Student: The target is a bacterial UspA domain-containing protein, with this sequence: MERILVVMKPANTNFLAGIHALNLAKRISAKVFFLLIFPYPPRQSGPHTEGQDEATLKRGVEGLIDEARSDGITVDYYTAYGNYESELVGFVQEKKVTLLVVENEPGQGNHAQRSKELLDKLHHRINCRIEVVNEKPNAQERKD

The starting minibinder is: SRPLEFIVAVIELIRRMRKEGASDDEIIRRAKELIEEWRRRGEADDDLVYMMKYFVDKFVGRQ

In silico complex, binder last:
Amino acid sequence: MERILVVMKPANTNFLAGIHALNLAKRISAKVFFLLIFPYPPRQSGPHTEGQDEATLKRGVEGLIDEARSDGITVDYYTAYGNYESELVGFVQEKKVTLLVVENEPGQGNHAQRSKELLDKLHHRINCRIEVVNEKPNAQERKD
Amino acid sequence: SRPLEFIVAVIELIRRMRKEGASDDEIIRRAKELIEEWRRRGEADDDLVYMMKYFVDKFVGRQ
């Protein structure tokens, strides 16, 4: 059974990768993990935006999961605090992740180069397959 | 962030309408209206608007 990982951060939610992973999991009866990574634990006192962003991302992911579970998909989310690459690598090993789905970073225009740089950074640190999502899904190809 | 606020606004509308017993068609219509409102105000980029409309059709419409 495939065990699919999508990593999400407040600055880059990887929403396209999340949707792709859920669609794939429905087709092949896979399990999906959403791993939410934050650089620091939330502070309990004082005004700060990082706690608000964490709560907001959790609410968004919980709603996404609710819709996916209603559609028969096995999906959960987890929260980690620390370095992005370290937390991702550890999670892949601990949860026996078989597929990491990543989205090209927006804004710079050369998606192939950014995907290659991401793959190069991760390739020798994890032992699962990596799928890069480059294209938005085509709603017109859905059949009613 | 603004992109995250947009995503969550749409998702929370869907959750609220489901809790109130709205039909899938009503939820889709209202969610797409909200998405288009954010787009018209210049507060959501075109790629994210496309993805949120896709999400609504795919998972609310179960298509």

Tutor: All structures and outcomes here come from prediction, and none from laboratory measurement.

Student: What does E12D do in the binder's first helix?

Tutor: It is predicted to impair binding greatly. The shorter acid keeps the salt bridge to target R59, but binder M52 and F55 lose contact with target F15. The cost may lie in that distant packing.

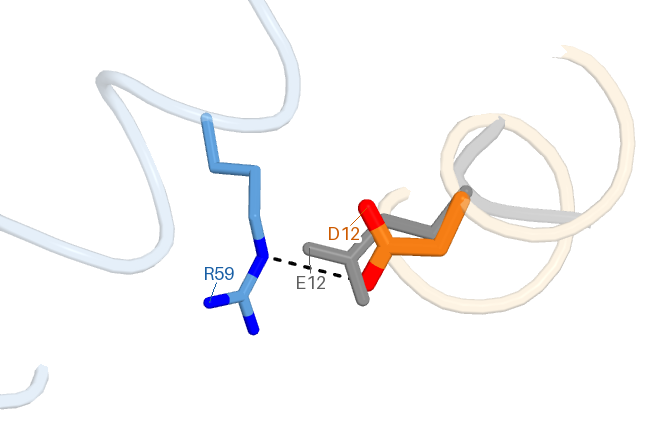
E12D beside target R59, with the old side chain gray, the new one orange and target residues blue. Here and below, any dashes link polar atoms that lie close in one sampled model; only those that persist from model to model count as bonds in the text.

Student: And K58E, in the third helix?

Tutor: Predicted affinity decreases sharply. The lysine grazes target N23 and R142, the glutamate only N23. The binder shifts, losing its D47 salt bridge to target K136 and its Y50 hydrogen bond to the target P137 backbone.

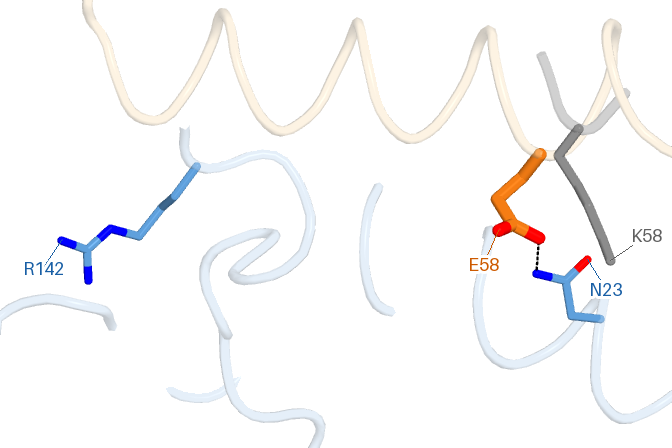
K58E with target N23 and R142.

Student: What about L13F, I14V, M52R and F55L together?

Tutor: The calculation strongly disfavors them. Position 13 stays off the target, and V14 loses a faint contact with target E67. R52 gives up methionine's contact with target F15, while L55 keeps target F15 and I19 but loses L64 and E67. Reduced hydrophobic packing is a plausible cause, though no single replacement can be blamed.

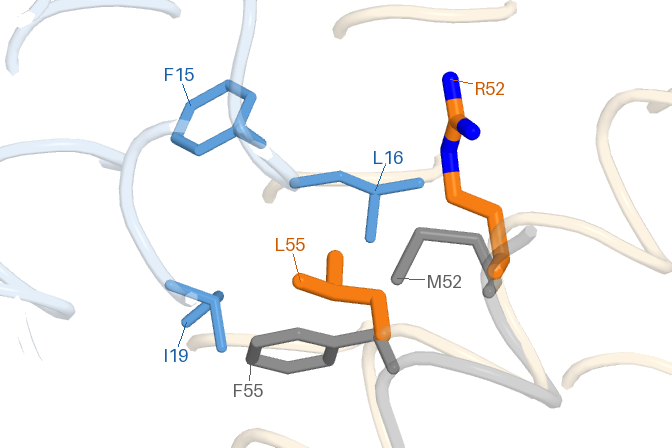
F55L and M52R with target F15, L16 and I19, the old binder overlaid on the new pose.

Student: How does K58F fare?

Tutor: It is predicted to bind much worse. The ring rests against target N23, which lysine only brushes, but binder M51 parts from target K136 and P137. A closer local contact can come with losses elsewhere.

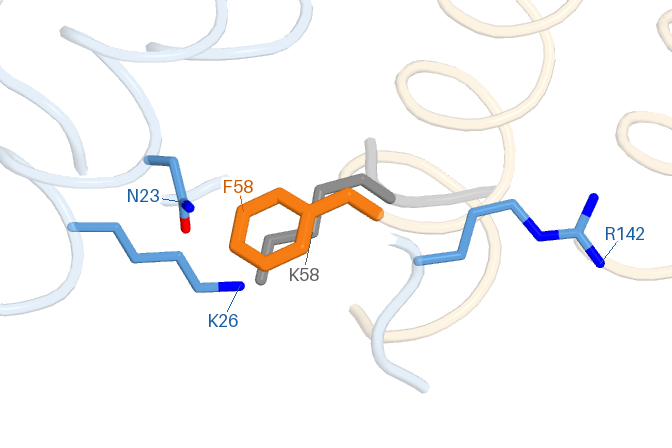
K58F with target N23, K26 and R142.

Student: What happens with P3R, early in the first helix?

Tutor: The predicted effect is strongly negative. The proline has no lasting target contact, and the variant cannot be placed reliably, so contacts offer no explanation.

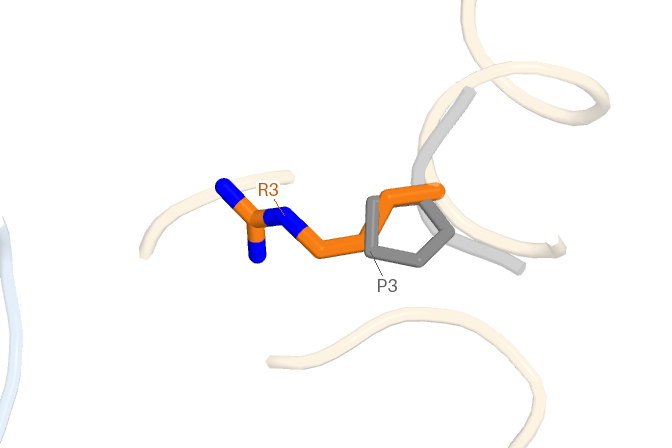
P3R, with no target residue near enough to draw.

Student: And K58Y?

Tutor: It is disfavored by the calculation. Tyrosine goes beyond lysine's light contacts, lying against target I19 and H20 and hydrogen bonding to N23. However, the binder moves, and its D47 and Y50 lose their contacts with target K136, which may outweigh the gain.

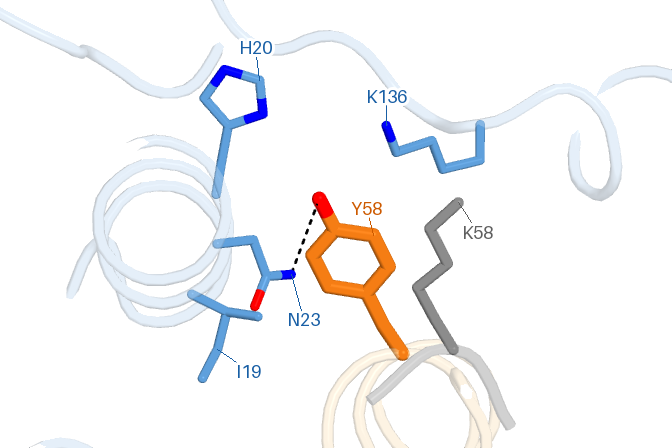
K58Y with target I19, H20, N23 and K136, the old binder overlaid on the new pose.

Student: Suppose V8W, R15D, M51D and D57E come in one step?

Tutor: Predicted affinity falls steeply, and no reliable arrangement emerges. In the parent, V8 touches target T56, R15 pairs with target D66, M51 contacts target F15, L16, I19, K136 and P137, and D57 grazes target R142. A bulky tryptophan or an acid facing D66 could be harmful, but neither is isolated.

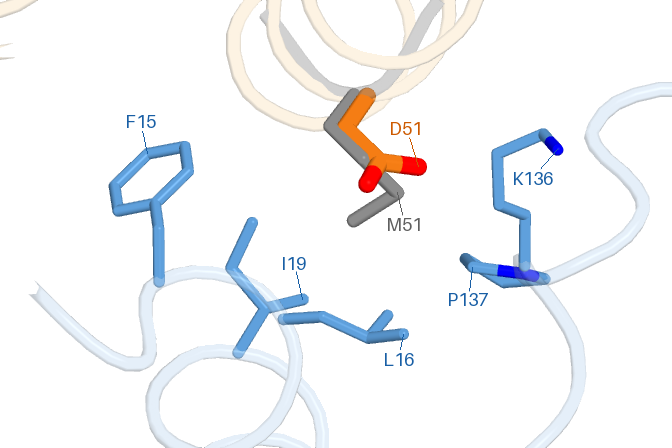
M51D with target F15, L16, I19, K136 and P137, the variant overlaid on the parent's pose.

Student: What about Q63N, at the binder's C-terminus?

Tutor: It is predicted to bind far worse. Neither amide holds a target contact. Binder Y50 loses its hydrogen bond and F55 leaves target F15, but the link to this replacement is unclear.

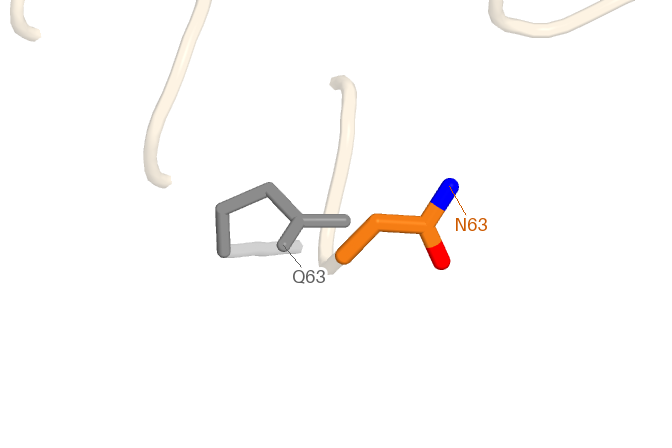
Q63N, the old binder overlaid on the new pose, with no target residue near enough to draw.

Student: And E5R, in the first helix?

Tutor: The calculation disfavors it heavily. The glutamate is clear of the target, and arginine only skims target T56. Meanwhile, binder Y50 and M51 lose contact with target K136, with little gained in exchange.

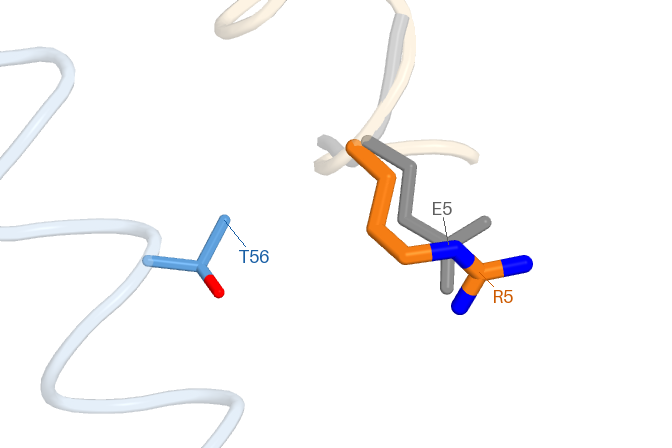
E5R with target T56.

Student: What does F59V do in the third helix?

Tutor: It is predicted to impair binding severely. Phenylalanine touches the nonpolar target L22, whereas valine meets the acidic E67, and binder Y54 loses its hydrogen bond to target N23. The larger ring may help seat this helix.

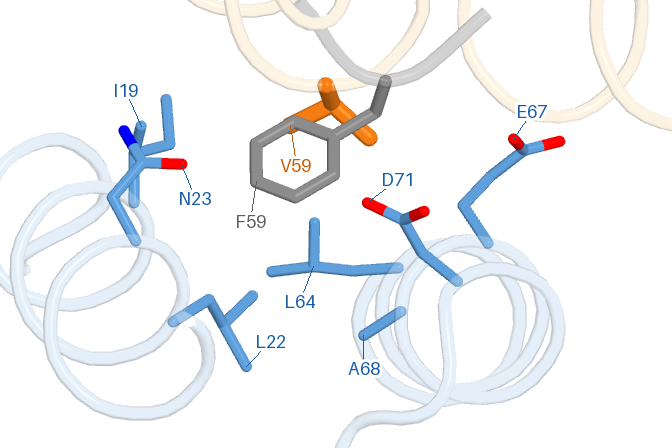
F59V with nearby target residues, including I19, L22, N23 and E67.

Student: How about I7S, in the first helix?

Tutor: Predicted affinity increases, and this design becomes the parent. Serine still touches target F15, and the binder shifts so that its L4 and V8 reach that ring too, although its Y50 hydrogen bond goes. The smaller side chain may let the helix settle around F15.

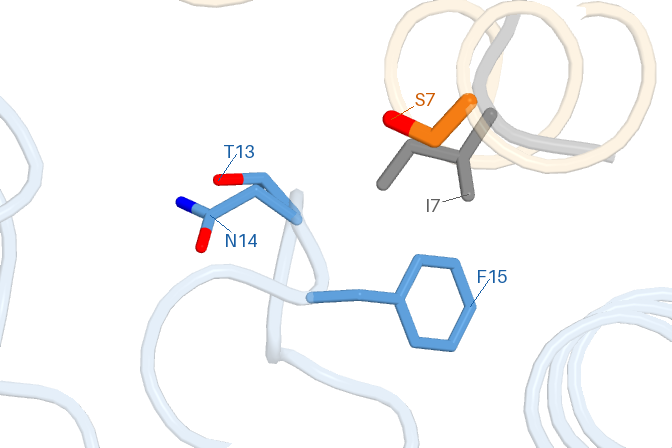
I7S with target T13, N14 and F15.

Student: What follows from R18K, A22V, K32G and M51D?

Tutor: The set is favored by the calculation, and all four are carried forward. Positions 22 and 32 stay off the target. D51 keeps methionine's contact with target L16 but not N14. K18 gives up arginine's salt bridge to target E67, while binder R15 gains one there and hydrogen bonds to the target G63 backbone. That exchange may help, but the credit cannot be divided.

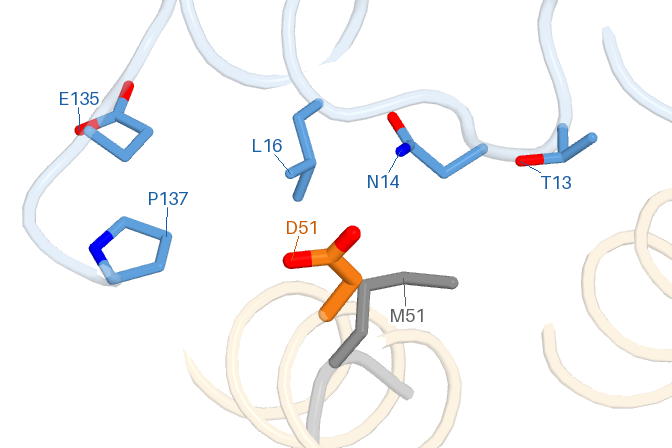
M51D with target T13, N14, L16, E135 and P137.

Student: And Y54D, in the third helix?

Tutor: It is predicted to improve binding, so it joins the parent. Both side chains touch target L16, and binder F55 loses its contact there. The contacts do not explain the gain, though the ring is evidently dispensable in this pose.

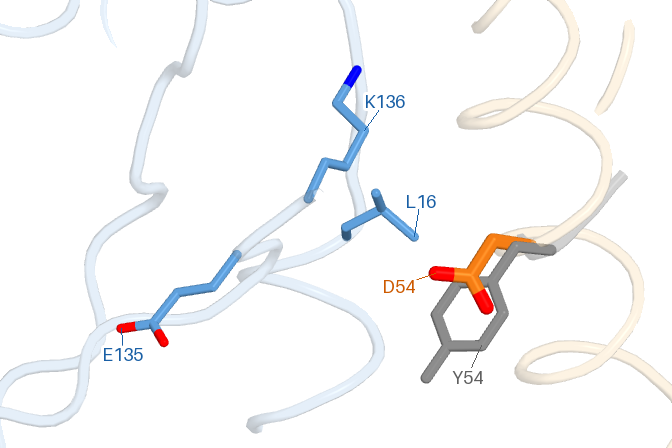
Y54D with target L16, E135 and K136.

Student: What does K58F do on this parent?

Tutor: It is predicted to bind worse. The ring keeps target I19 and adds H20, but the backbone hydrogen bond to target N23 disappears, as does binder Y50's contact with target K136. Every replacement tried here costs some contact with K136, suggesting that lysine helps keep the helix in position.

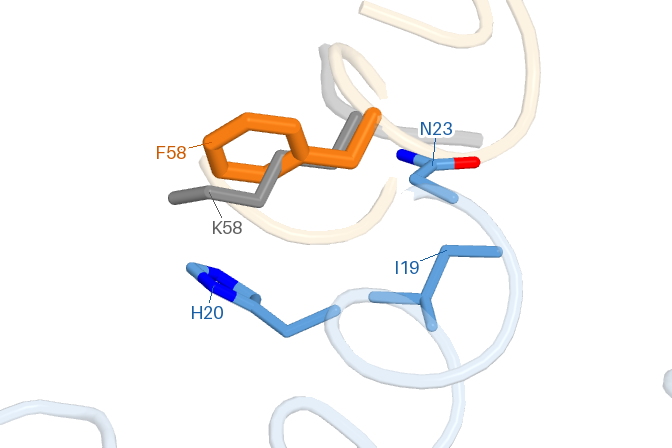
K58F with target I19, H20 and N23.

Student: What about V8E, R15G, L48I and R62K?

Tutor: Their predicted effect is strongly negative, with no dependable placement of the binder. L48 and R62 only skim the target, but V8 nestles among target F15, T56, R59 and G60, and R15 pairs with target D66 and E67. Burying an acid and removing those salt bridges are likely costs, though they are not separated.

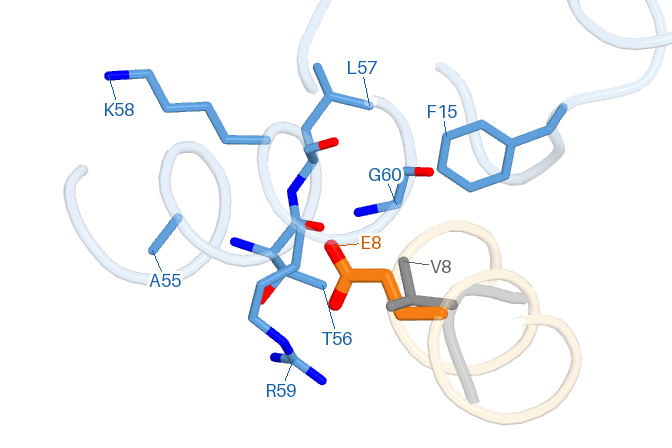
V8E with target residues including F15, T56, R59 and G60, the variant overlaid on the parent's pose.

Student: And P3R on the current parent?

Tutor: Predicted affinity decreases greatly. Proline now sits against target T13, which arginine merely brushes, and binder S7 loses a hydrogen bond to the T13 backbone. Since arginine fares poorly on both parents, proline's rigidity may matter for shaping the start of the helix.

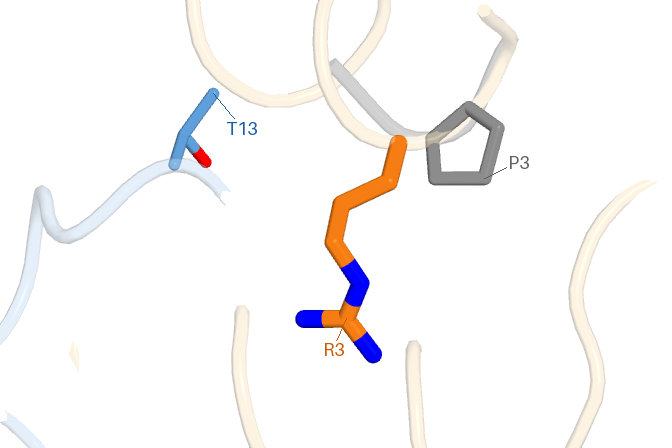
P3R with target T13.

Student: How does E12D fare here?

Tutor: Predicted binding is essentially unchanged, and the parent keeps E12. Either acid pairs with target R59. This time the other contacts hold, so the earlier penalty seems to depend on the surrounding design.

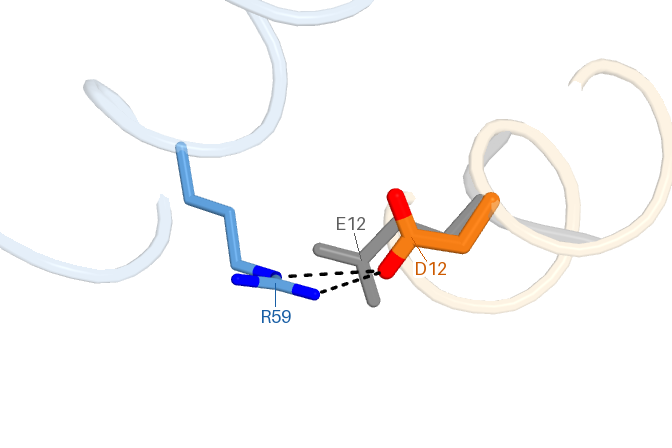
E12D with target R59.

Student: And D47R, in the third helix?

Tutor: The predicted effect is about neutral, so D47 stays. Arginine trades the salt bridge to target R142 for contact with target P106, which suggests that this charge pair is not essential.

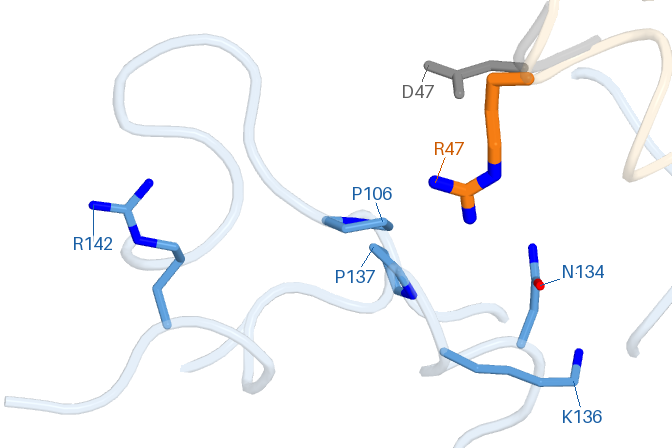
D47R with nearby target residues, including P106, K136 and R142.

Student: Which design comes out best overall?

Tutor: The one carrying I7S, R18K, A22V, K32G, M51D and Y54D. It is predicted to bind far better than the start, with a confidently modelled interface: SRPLEFSVAVIELIRRMKKEGVSDDEIIRRAGELIEEWRRRGEADDDLVYDMKDFVDKFVGRQ

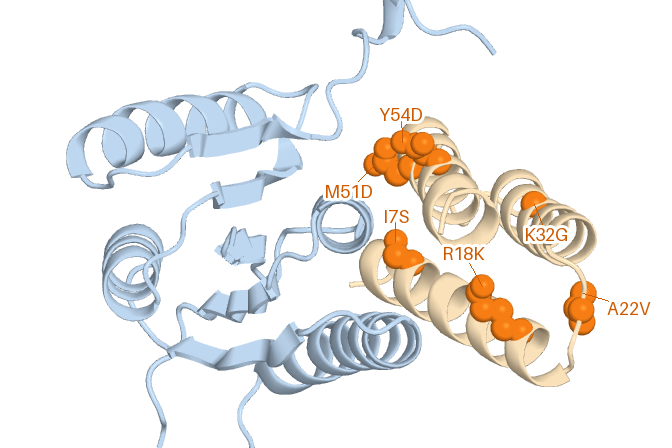
The whole final complex, with the target pale blue, the binder pale orange and side chains that differ from the start as orange spheres.

Student: So what does this target want from a binder?

Tutor: The predictions favor nonpolar side chains around target F15, supplied by binder L4, V8, I11 and F55, with a small serine at 7 that can hydrogen bond to the target T13 backbone. Binder F55 and F59 cover target I19 and L64. Around that core, they favor arginine at 15 facing target D66 and E67, an acid at 12 facing target R59, proline at 3 and lysine at 58. Aspartate suits 54, and in the final model D51 hydrogen bonds to target N14 and pairs with K136, although its own benefit is never isolated.

They disfavor arginine at 3, an acid or aromatic ring at 58 and, on the starting design, valine at 59, arginine at 5 and asparagine at 63. Combined replacements that disturb V8 and R15, or M52 and F55, also fare badly in the calculation.